A nanobody against a Pseudomonas AprI/Inh family inhibitor

The target is a Pseudomonas metalloprotease inhibitor of the AprI/Inh family, possibly one domain of the full protein. The site is a patch of strands and loops bordered by short helical stretches, and the binder is a nanobody. All structures and binding effects described here come from calculation, not experiment.

Target sequence: MTPHTLSRKAAIWLAATLMMFYGAMSMASSLRLADPSELVGHWQLQQEARPGTACTLDLLQNAALGAGADCLSQWVGEAVVGWFPEPDGIAITGREGSKVIFFSRQQEGVYEARLKADELIVLQRAAN

Starting nanobody: EVQLVESGGGLVQAGGSLRLSCVASGINVEDRVLAWYRQPPGNERDWVATIWGEARFYADSVKGRFTVSRDNAKNTLYLQMNSLEPEDTATYYCWDYKDNIWGQGTLVTVSS

Backbone model:
Amino acid sequence: MTPHTLSRKAAIWLAATLMMFYGAMSMASSLRLADPSELVGHWQLQQEARPGTACTLDLLQNAALGAGADCLSQWVGEAVVGWFPEPDGIAITGREGSKVIFFSRQQEGVYEARLKADELIVLQRAAN
Amino acid sequence: EVQLVESGGGLVQAGGSLRLSCVASGINVEDRVLAWYRQPPGNERDWVATIWGEARFYADSVKGRFTVSRDNAKNTLYLQMNSLEPEDTATYYCWDYKDNIWGQGTLVTVSS
């Protein structure tokens, strides 16, 4: 193993100018995110502590939630109706457009959030 | 090449208003999820508002005082900020979700 060493990113970039560190960080931050249409579709919600409580959640193209919104509303304790993407995850919104819960991206297609009781819930693509 | 350029920042007294602009090139603002974020001095970047089609979303701290909008003919995103408070002091950035592109920012300073 050789080419990525020392983090050539970091090393060449040490010198004159750890400005190269700053540049590399800027370039890394320009990674493309999924198009909103790629997030649209059917997802599965699962409470980690209660394996038998899975629901579907549909993310719609018009920023609305479809099927499963009532299930998630029950879990969070208030009505949720919409969504929008952020750099690091998916925001779920109430009737007035405020964030109610935020699903942080853990890996491609897998997001996590915590309910008020610190209960972990997972949002994943549904099989199909 | 996608570029976003913010403008309209400046010094304003508490209670005042400003309108920020974000002129886009390389994309069509009508077709994108676009947002405003802000970074207060010494702090992390916080979400302010998002516009997507007909949908508008706002952080609780700005709801009722800030309005996000766009002018498709000018390919420009706006943030109207009313009833400004010292806590609104920050560098404001616009952001295009699809390409993960940020503008360079415009500084807003709200003095008491």

Residues are numbered sequentially along each chain, not by an antibody scheme. Each step modifies the current lead, initially the starting nanobody, and is compared with it.

Step 1 is W95I, in CDR3, where the tryptophan rests against target Leu33, Glu86 and Pro87. Predicted binding is much weaker. Isoleucine only grazes target Leu33, and binder Val33 and Tyr97 lose contacts too. A short branched chain probably cannot span the surface that the indole covers.

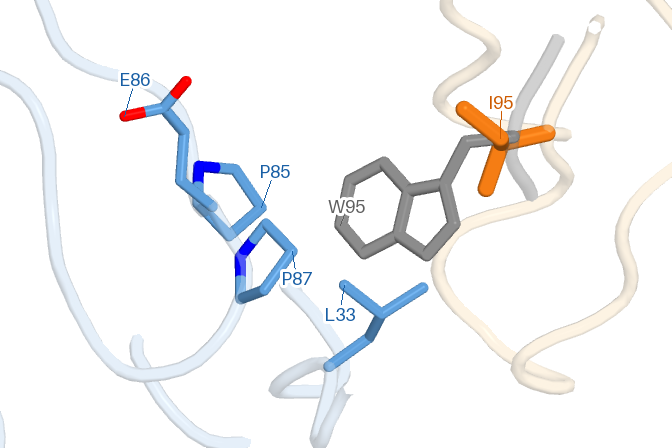
W95I beside target Leu33, Pro85, Glu86 and Pro87, with the old side chain gray, the new one orange and the target's residues blue. These views use one predicted model apiece and draw its polar contacts as dashes; the description keeps to bonds found in a majority of the models.

Step 2, Y97W/N100I, also changes CDR3. Tyr97 lies along target Leu33 to Pro36 and Pro85, hydrogen bonding to the Ala34 backbone; Asn100 touches target Leu33 and bonds to the Leu31 backbone. The variant scores below the current lead. Trp97 adds target Glu86 and Ile100 meets target Arg32, but both hydrogen bonds disappear, as does some packing by binder Trp95 and Trp102. Either substitution could be responsible.

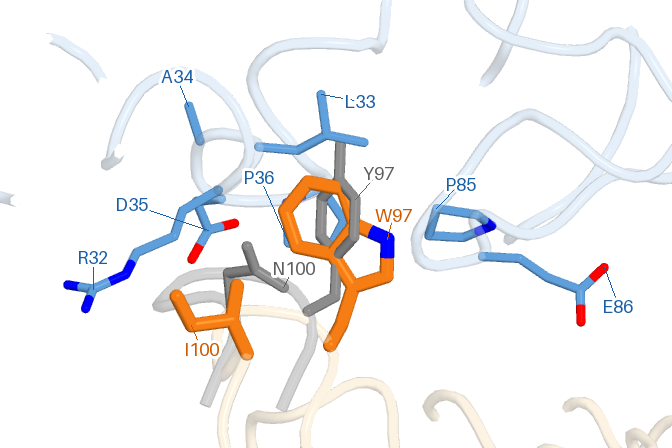
Y97W/N100I with target Arg32 to Pro36, Pro85 and Glu86.

Step 3, F57M, replaces a CDR2 ring that contacts target Ala63, Phe84, Thr93 and Gly97. The design scores far below the lead, and no reliable complex emerges. Flexible methionine may be a poor substitute for a flat, rigid ring here.

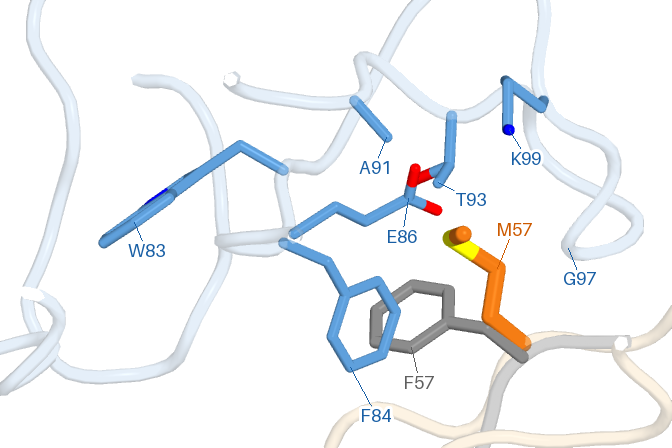
F57M near target Phe84, Thr93 and Gly97.

Step 4 is Y97R, removing the tyrosine beside target Asp35, Pro36 and Pro85. Predicted binding is far weaker, and the nanobody's placement becomes uncertain. Despite the nearby aspartate, a long charged chain may be hard to accommodate among the prolines.

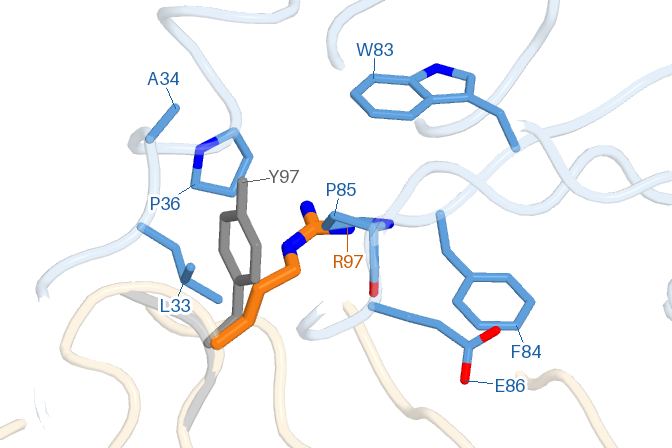
Y97R laid onto the earlier pose, with target Leu33, Pro36 and Pro85.

Step 5, F57Y, adds a hydroxyl to the ring lying against target Ala63, Phe84, Thr93 and Gly97. It scores well below the lead. Tyr57 keeps these partners except Ala63, and binder Asn100 loses its bond to target Leu31. The hydroxyl may lack room or a partner to compensate for shedding water.

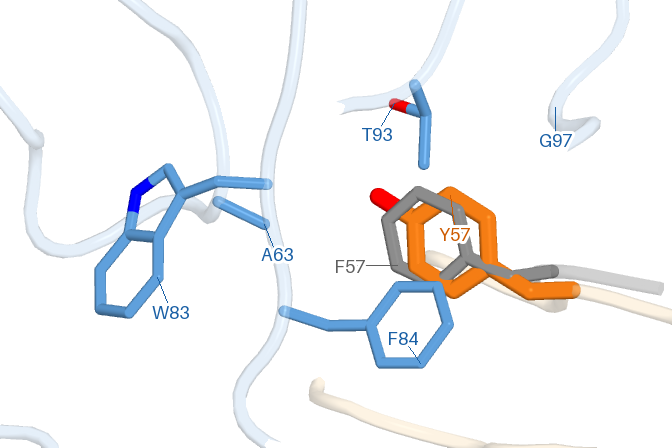
F57Y with target Ala63, Phe84, Thr93 and Gly97.

In step 6, Y97L puts an aliphatic chain in place of the tyrosine that bonds to target Ala34 and covers Pro36 and Pro85. Predicted binding is much weaker, with no dependable docking arrangement. Hydrophobicity alone seems insufficient, and leucine's forked shape may fit badly.

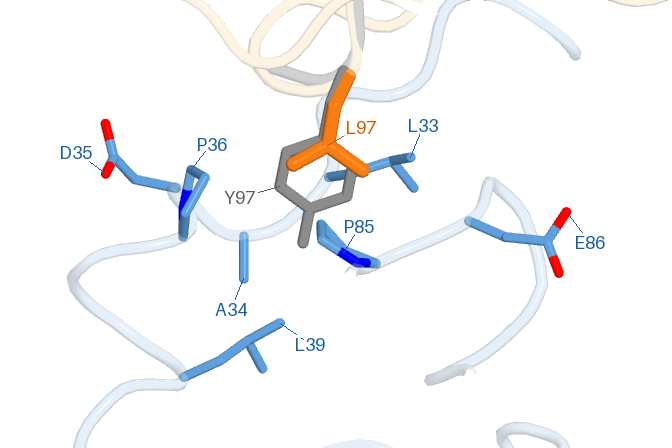
Y97L laid onto the earlier pose, with target Ala34, Pro36 and Pro85.

Step 7 combines V33I/F57L. Val33, in CDR1, touches target Pro36 and Pro85, while Phe57 sits by target Phe84 and its neighbors. The pair scores far below the lead and yields no trustworthy model of the complex. Losing the ring would fit the earlier results at binder position 57, but this step cannot separate the substitutions.

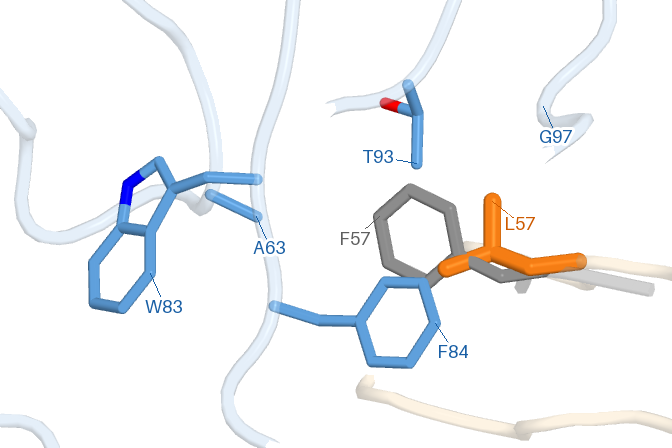
F57L with target Ala63, Phe84, Thr93 and Gly97.

Step 8 is A55I/Y97M. Ala55, in CDR2, just brushes target Ala63, and Tyr97 lines the target's Leu33 to Pro36 stretch. Predicted binding is again far weaker. The nanobody shifts, with Ile55 against target Asn62 and Ala63, and Met97 against target Leu33, Asp35 and Pro36. Binder Tyr37 loses its hydrogen bond to target Glu86, suggesting that local packing comes at the expense of the wider fit.

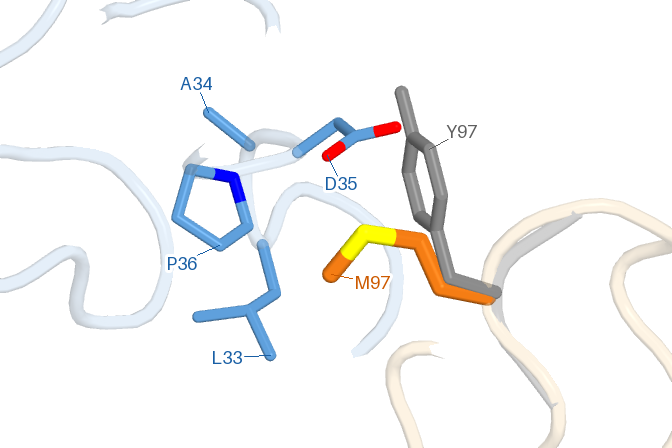
Y97M with target Leu33 to Pro36, the old binder laid onto the new pose.

Step 9, W52H, shrinks a CDR2 residue that reaches target Pro36, Gln61, Ala63, Trp83, Phe84 and Pro85. The variant scores far below the lead, without a credible bound position. The smaller, more polar imidazole probably cannot bridge this broad, largely nonpolar patch.

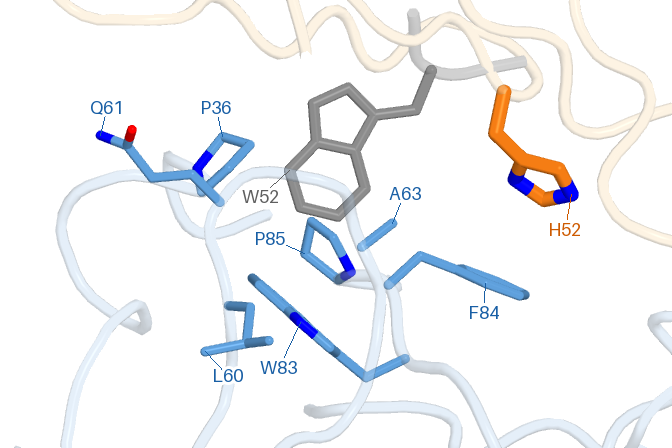
W52H among target Pro36, Gln61, Ala63, Trp83, Phe84 and Pro85.

Step 10, V33F/W52F, alters two residues that both touch target Pro36 and Pro85. Predicted binding is much weaker, and the complex is unresolved. Crowding at binder position 33, reduced coverage at 52, or both could explain it.

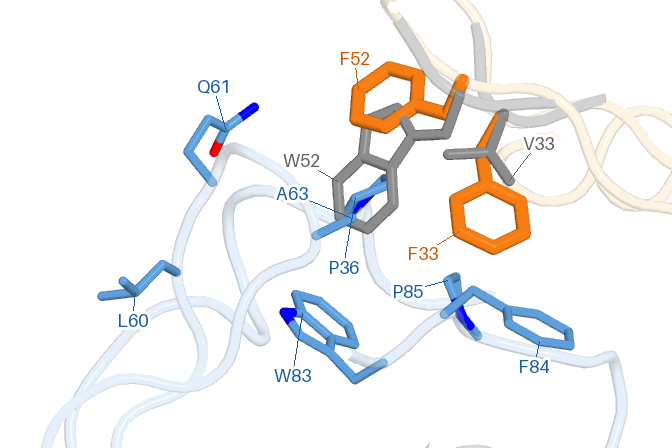
V33F/W52F laid onto the earlier pose, with target Pro36, Trp83, Phe84 and Pro85.

Step 11 is T50N, at a CDR2 threonine that leans on target Phe84. It scores well below the lead and gives no convincing pose. An amide presumably suits the aromatic surface less well than threonine's compact, methyl-bearing chain.

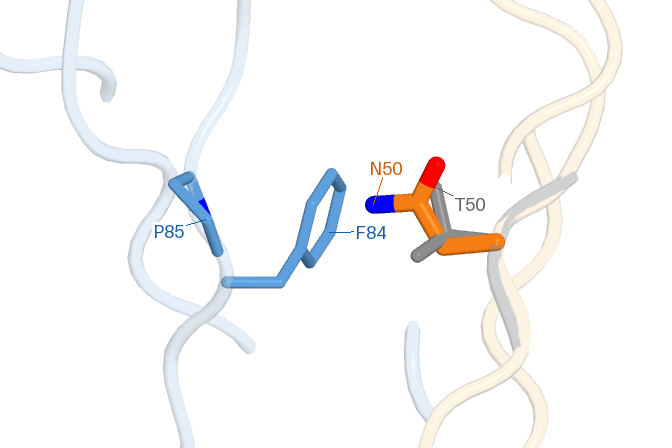
T50N laid onto the earlier pose, with target Phe84 and Pro85.

Step 12, T50E, introduces a charge at that same contact with target Phe84. Predicted binding is far weaker, and the placement is again unreliable. As with asparagine, the likely cost is a longer polar group pressed against a nonpolar ring.

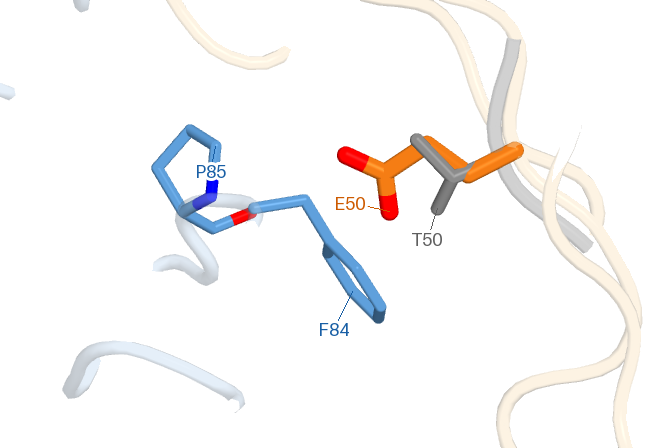
T50E near target Phe84 and Pro85.

Step 13 makes V33I alone, enlarging the residue against target Pro36 and Pro85. Predicted binding is stronger, and this becomes the current lead. Ile33 keeps both prolines, although binder Trp52 releases target Pro36 and binder Asp99 loses its salt bridge to target Arg32. The extra carbon may fill the space more snugly. The result also points to F57L as the liability in step 7.

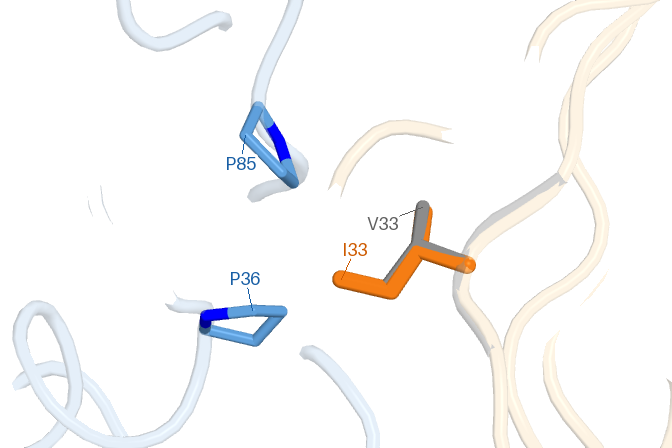
V33I with target Pro36 and Pro85, the old binder laid onto the new pose.

Step 14, Y97A, strips away the ring that runs along target Leu33 to Pro36 and bonds to the Ala34 backbone. The design scores above the lead and replaces it, carrying Ile33 forward. Ala97 barely reaches target Pro36 and Pro85, and binder Asn100 lets go of target Leu33, so the contacts do not explain the gain. Perhaps the space is tight: tyrosine fits tolerably, other large chains fit poorly, and a methyl avoids the strain. Those larger replacements, however, were tested alongside binder Val33.

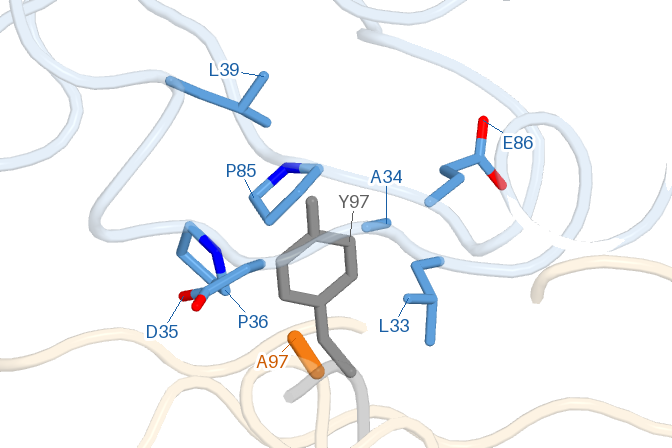
Y97A with target Leu33 to Pro36 and Pro85.

Step 15 tries F57Y on this new lead, where the ring still meets target Ala63, Phe84, Thr93 and Gly97. Predicted binding is much weaker. Tyr57 retains every partner this time, and binder Asn100 regains target Leu33. Lost contacts therefore cannot account for the result, leaving the hydroxyl itself as the likely burden.

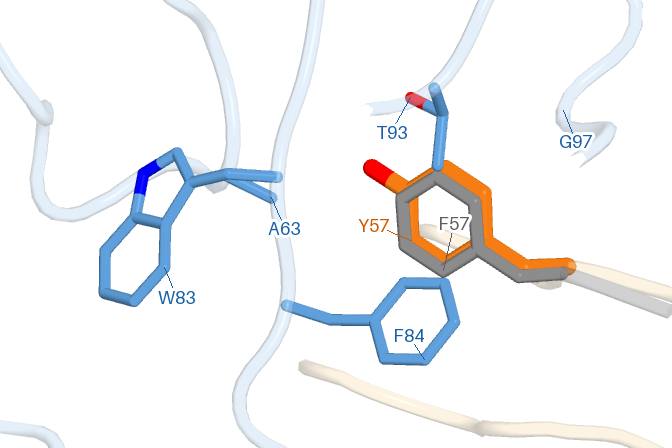
F57Y beside target Ala63, Phe84, Thr93 and Gly97.

Step 16 is W95V/N100Q. Trp95 now covers target Pro85, Glu86 and Pro87, while Asn100 only skims target Arg32 and Pro87. The variant scores far below the lead, with no well-defined complex. Loss of the indole is the likelier cause, given step 1, though the glutamine may contribute.

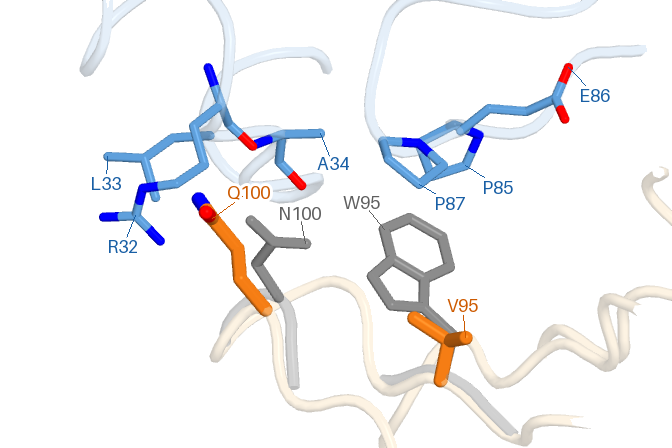
W95V/N100Q laid onto the earlier pose, with target Arg32, Pro85, Glu86 and Pro87.

Step 17, V29I/I33L, changes CDR1. Val29 has no consistent target contact, and Ile33 rests on target Pro36 and Pro85. Predicted binding is stronger, and both substitutions are kept. Ile29 still has no regular partner, and binder Leu33 holds both prolines. Binder Trp52 trades target Phe84 and Pro85 for Pro36, Trp95 gains target Ala34, and Lys98 approaches the like-charged target Arg32. Repacking around the prolines may help, but neither substitution can be credited alone.

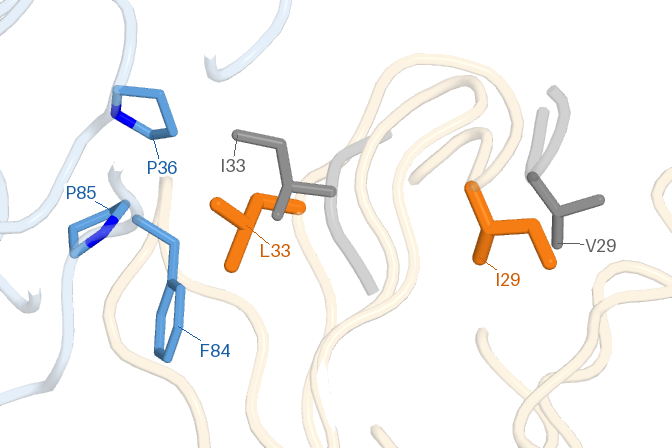
V29I/I33L with target Pro36, Phe84 and Pro85.

This design, carrying V29I/V33L/Y97A relative to the start, is the best overall. Its predicted binding is far stronger than the starting nanobody's, and its interface is modelled with confidence.

Final nanobody: EVQLVESGGGLVQAGGSLRLSCVASGINIEDRLLAWYRQPPGNERDWVATIWGEARFYADSVKGRFTVSRDNAKNTLYLQMNSLEPEDTATYYCWDAKDNIWGQGTLVTVSS

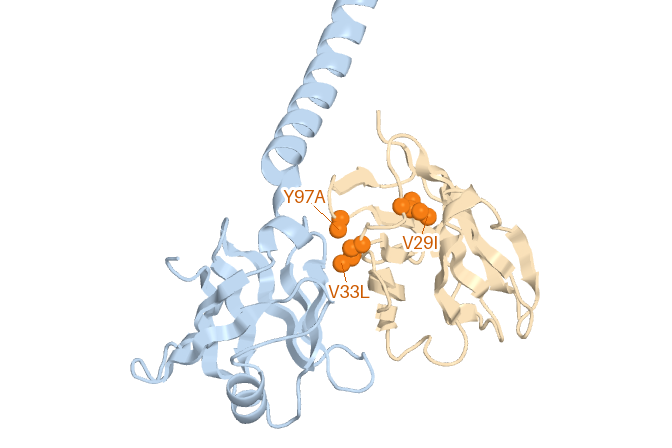
The final complex, with the target pale blue, the binder pale orange and side chains that differ from the start as orange spheres.

The predictions favor a binder that covers the target's Trp83 to Pro87 stretch and neighboring Pro36 with closely fitted nonpolar side chains. On the binder, that means tryptophan at 52 and 95, phenylalanine at 57, compact threonine at 50, isoleucine or leucine at 33, and a small residue, alanine, at 97. Polar contacts accompany this core, though no step tests them directly: binder Tyr37 to target Glu86, Asp60 and Lys63 to target Ser98, and Lys98 to target Asp35. The predictions disfavor shrinking either tryptophan, exchanging the ring at 57 for an aliphatic chain or giving it a hydroxyl, placing longer polar groups at 50, and putting other bulky chains at 97.